Client: My target is a DUF4258 domain-containing protein from candidate-phyla bacteria: MELKFNYGKRELYLSHHAADRMFQRAGCRDIKEVSEKTAEIINNGFAAKIKLSRGTETVIAYKDFCIHIRENTITTVKYNNAYFCAA

The starting nanobody, numbered sequentially, is: QVQLQESGGGLVQSGGSLRLSCAASRNSVFTYGGGWYRQAPGNQRELVASILGDGGTYYVDSVKGRFTISRDIAENTVYLQMNSLNPEDTAVYYCKGAEYYYHRYYDYWGKGTQVTVSS

How does it sit?

Consultant: Its CDR2 lies along the target's Phe46 to Lys49 strand, while CDR3 reaches target Asn44, Phe46, Tyr62 and Lys63. All structures and binding changes here come from calculation, not experiment.

Client: What about S50A with Y58F? Binder Ser50 touches target Phe46 and hydrogen-bonds to Ala47's backbone; binder Tyr58 covers target Ala47 to Lys49 and Thr58.

Consultant: Predicted binding is far weaker, with no reliable pose. Both swaps remove hydroxyls, so lost hydrogen bonding may matter.

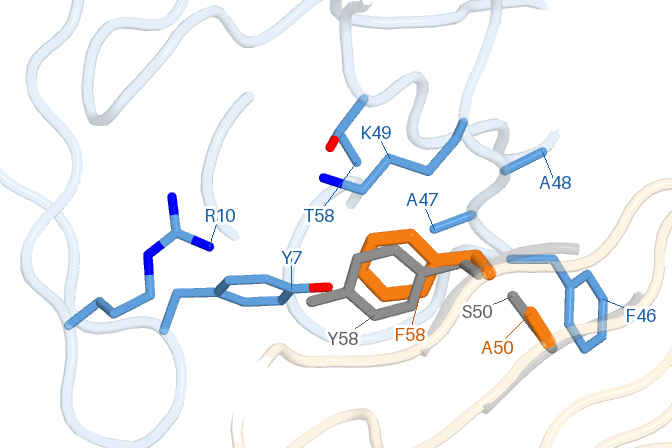
S50A and Y58F on the earlier pose (old side chains gray, new orange), beside target Phe46 to Lys49 (blue). In every panel, a dashed line is a polar contact in that particular model; a bond that most other predictions lack is treated as absent in the text.

Client: And T57L with K96R? Binder Thr57 pairs backbones with target Lys49; binder Lys96 meets target Phe46 and bonds to Asn44's backbone.

Consultant: Computed binding drops sharply, leaving the placement uncertain. Arginine's broader tip may not fit where lysine does.

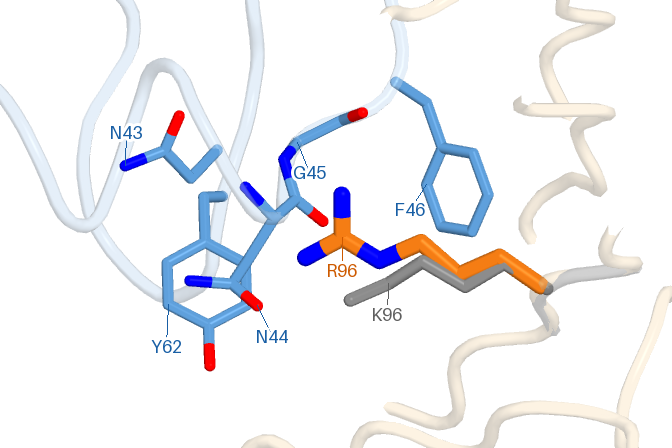
K96R on the earlier pose, near target Asn44 and Phe46.

Client: Y32F with G35F? Binder Tyr32 rests against target Ala82 and Tyr83; binder Gly35 grazes target Phe46.

Consultant: Predicted binding is about unchanged, so the start stays the working design. The pose differs, though: both phenylalanines meet target Phe23, and binder Phe32 also reaches target His16, Ala19 and Asp20. Added bulk may redirect the nanobody.

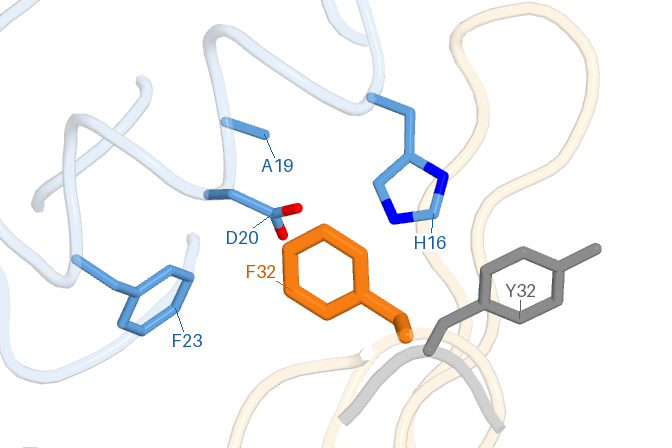
Y32F, with the old binder on the new pose, near target His16 and Phe23.

Client: G53Y with Y105R? Binder Gly53 skims target Cys85 and Ala86; binder Tyr105 lies against target Tyr62 and Lys63.

Consultant: The calculation strongly disfavors them and settles on no pose. Arginine may be repelled by target Lys63.

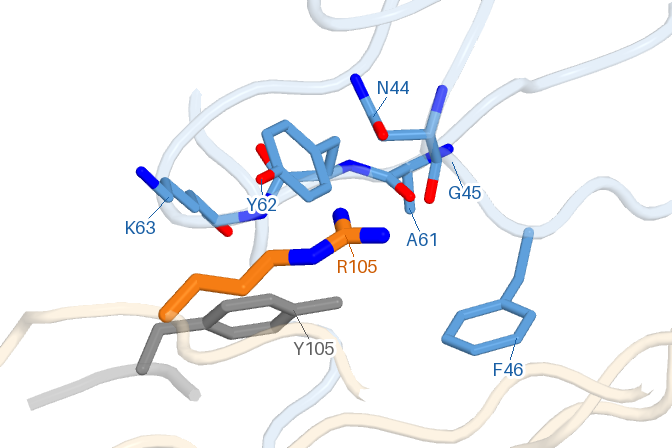
Y105R on the earlier pose, near target Tyr62 and Lys63.

Client: T31D with Y58L? Binder Thr31 has no lasting contact, while Tyr58 covers the target strand.

Consultant: Computed binding goes far down, without a dependable pose. Leucine may cover the strand less well than a ring.

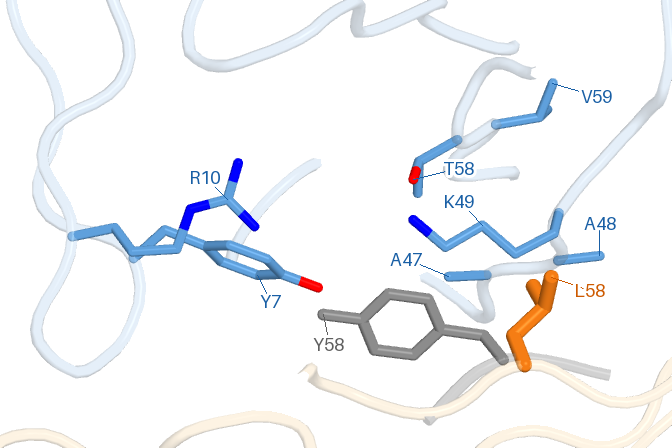
Y58L on the earlier pose, near target Ala47 to Lys49.

Client: T31S with T57I, replacing that free threonine and the one paired with target Lys49?

Consultant: Predicted binding is much stronger, and this becomes the working design. Binder Ser31 stays free and Ile57 keeps the backbone pairing. Binder Tyr32 gains target Phe46, Ala61 and a bond to Tyr62's backbone, while binder Asp107 loses its bond to that tyrosine. Isoleucine may stabilize the paired strand, though neither swap is isolated.

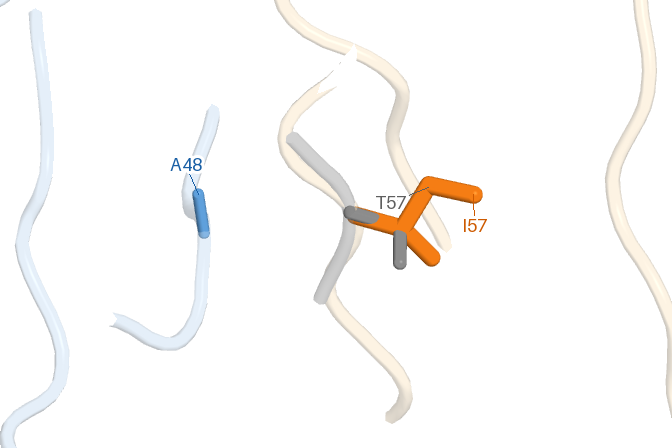
T57I beside target Ala48.

Client: From there, G53S with K96R? Binder Gly53 now brushes target Phe84; binder Lys96 still meets target Asn44 and Phe46.

Consultant: This step is heavily disfavored by the calculation, with no clear pose. Suspicion falls on K96R again, although it never appears alone.

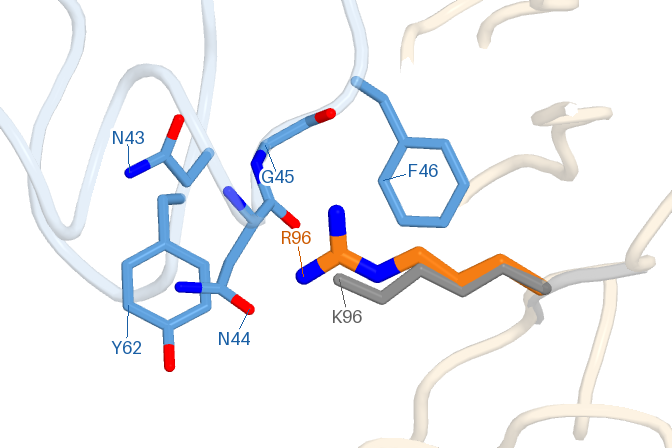
K96R on the earlier pose, near target Asn44 and Phe46.

Client: G53R with Y105K, where the glycine skims target Phe84 and the tyrosine meets target Tyr62 and Lys63?

Consultant: Computed binding falls steeply, and the pose is unresolved. Trading a ring for positive charge beside target Lys63 is plausibly costly.

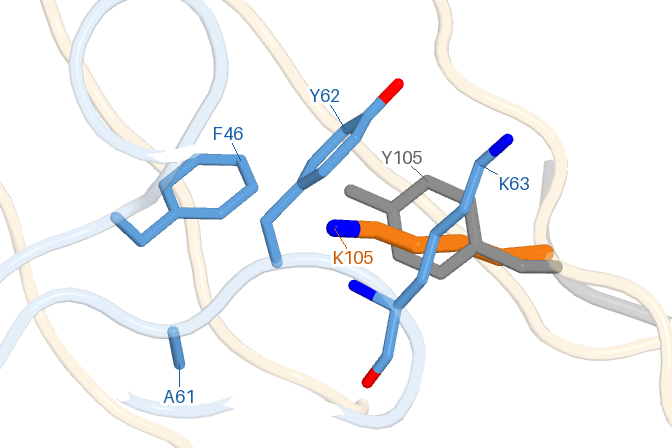
Y105K on the earlier pose, near target Tyr62 and Lys63.

Client: I57V with Y105T? The isoleucine pairs with target Lys49, and the tyrosine leans on target Tyr62 and Lys63.

Consultant: Predicted binding is much weaker, with no trustworthy placement. Neither swap adds charge, suggesting that lost packing matters in itself.

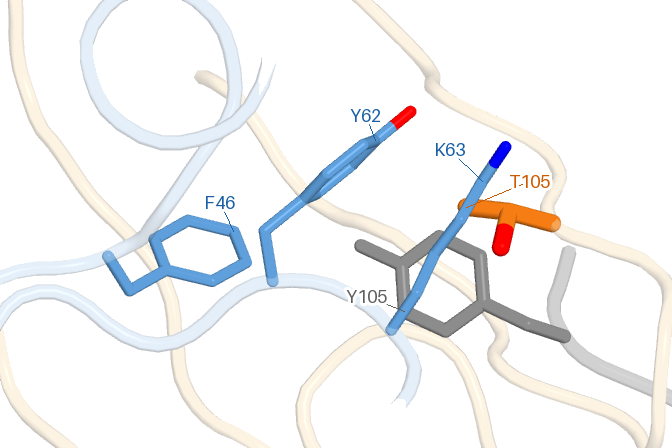
Y105T near target Phe46, Tyr62 and Lys63.

Client: I57R with Y58S, changing both neighbors that meet target Lys49?

Consultant: They are strongly disfavored by the calculation, and no firm pose emerges. Serine probably leaves the strand uncovered, while arginine may repel that lysine.

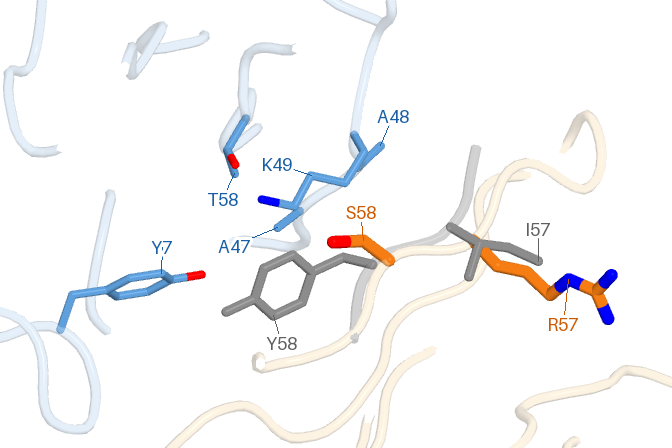
I57R and Y58S on the earlier pose, near target Ala47 to Lys49.

Client: Y100L with Y105L? Binder Tyr100 bonds to target Asp64 and touches Tyr83; binder Tyr105 contacts target Tyr62 and Lys63.

Consultant: Computed binding goes down sharply, with the placement in doubt. Leucine offers neither ring nor hydroxyl, so hydrophobicity alone may be insufficient.

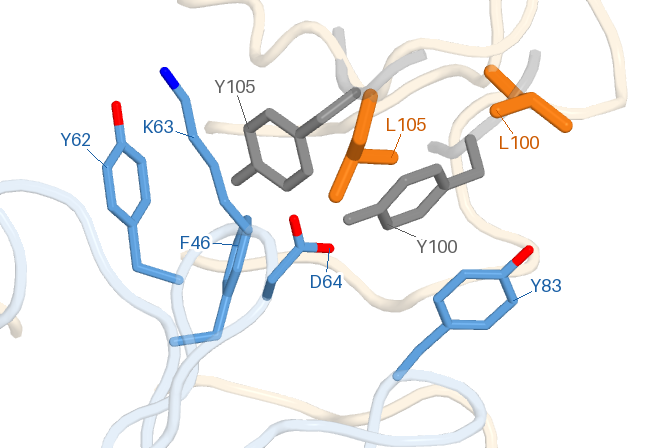
Y100L and Y105L on the earlier pose, near target Tyr62 to Asp64.

Client: L52D with D107W? Binder Leu52 covers target Phe46 to Ala48; binder Asp107 just reaches target Tyr62.

Consultant: Predicted binding weakens greatly, and no pose is convincing. Burying aspartate on a nonpolar patch is probably expensive, and tryptophan may crowd its surroundings.

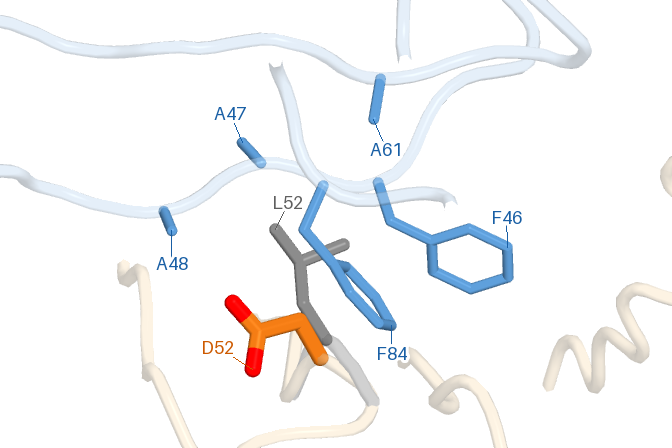
L52D on the earlier pose, near target Phe46 to Ala48.

Client: G33M with I57D? The glycine grazes target Phe46; the isoleucine pairs with target Lys49.

Consultant: The calculation heavily disfavors this pair, giving no reliable pose. Methionine may lack room, and aspartate generally suits strands poorly.

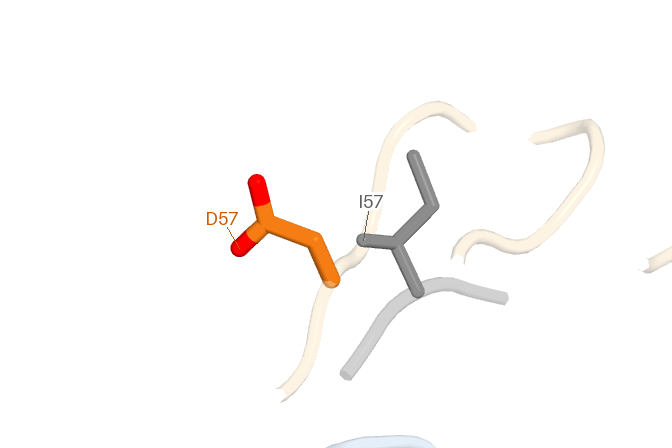
I57D, with no target residue close enough to draw.

Client: G34A with D54G? Binder Gly34 lightly touches target Phe46; binder Asp54 rests on target Phe84.

Consultant: Computed binding goes up, and both swaps join the working design. Each new residue only brushes the same partner. Binder Tyr100 gains packing against target Lys63 and a bond to Asp64's backbone; binder Tyr37 and Leu47 release target Gly45 and Ala47, respectively. Removing charge beside a ring, or steadying CDR1 with alanine, might help, but the contacts don't settle it.

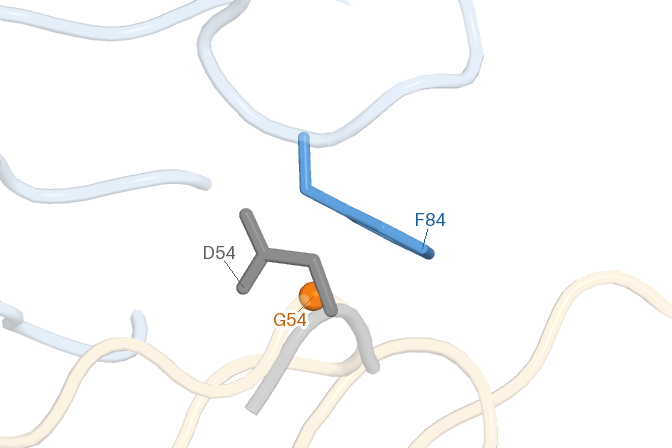
D54G beside target Phe84.

Client: Y58L with Y100E? Besides its strand contacts, binder Tyr58 now touches target Tyr7 and bonds to Arg10; binder Tyr100 bonds to target Lys63 and Asp64.

Consultant: Predicted binding is far weaker. The leucine keeps the strand but loses target Tyr7 and Arg10. The glutamate makes no lasting contact, perhaps repelled by target Asp64, and binder Tyr32 loses target Phe46, Ala61 and its bond to Tyr62.

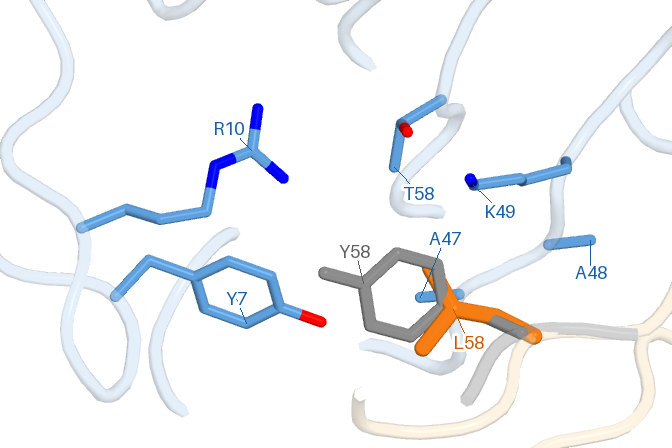
Y58L near target Tyr7, Arg10 and Lys49.

Client: S31N with Y58E? The serine skims target Phe84; the tyrosine spans the strand and target Tyr7 and Arg10.

Consultant: Computed binding goes down. The asparagine grazes target Tyr83. The glutamate forms a salt bridge with target Lys49 and bonds to Thr58, but loses Tyr7 and Arg10. That loss, and binder Lys64 nearing target Lys49, may outweigh the new bonds.

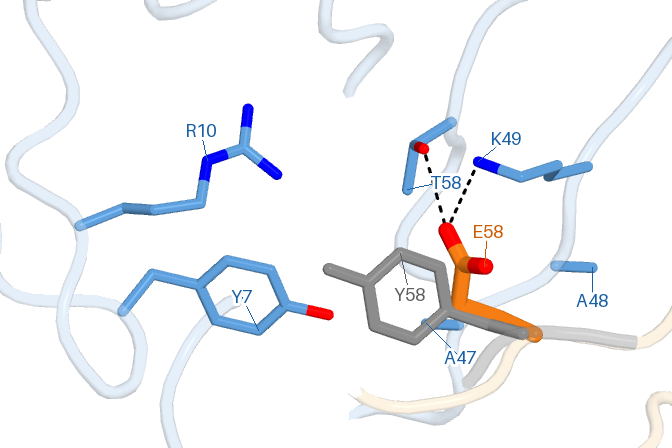
Y58E near target Tyr7, Arg10, Lys49 and Thr58.

Client: Which design is best overall?

Consultant: The one carrying T31S, G34A, D54G and T57I, with a confidently modelled interface and far stronger predicted binding than the start: QVQLQESGGGLVQSGGSLRLSCAASRNSVFSYGAGWYRQAPGNQRELVASILGGGGIYYVDSVKGRFTISRDIAENTVYLQMNSLNPEDTAVYYCKGAEYYYHRYYDYWGKGTQVTVSS

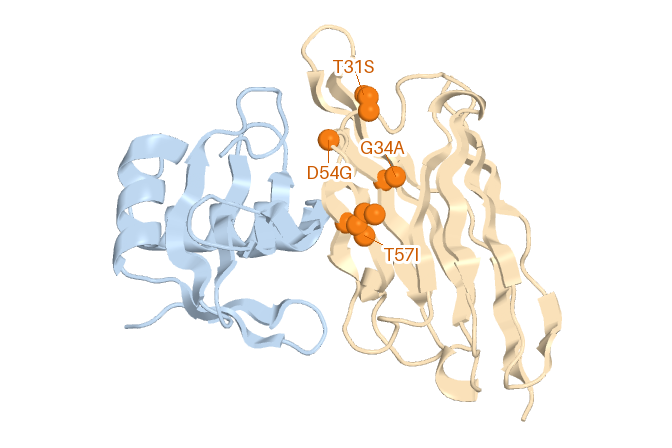
The final complex, target pale blue and binder pale orange, with changed side chains as orange spheres.

Client: So what does this target want?

Consultant: The predictions favor surrounding target Phe46 with binder Tyr32, nonpolar Leu52 and small Ala98, plus Ser50 and Lys96, which also hydrogen-bond to the target backbone. Binder position 57 pairs backbones with target Lys49, where strand-friendly isoleucine appears suitable.

They also favor tyrosines at binder positions 58 and 100, for packing and hydrogen bonds, and at 105, for a ring against target Tyr62 and Lys63. They argue against replacing those tyrosines, or putting charge at binder positions 52 or 57, or arginine at 96. Since the swaps come in pairs, each single-position preference remains an inference.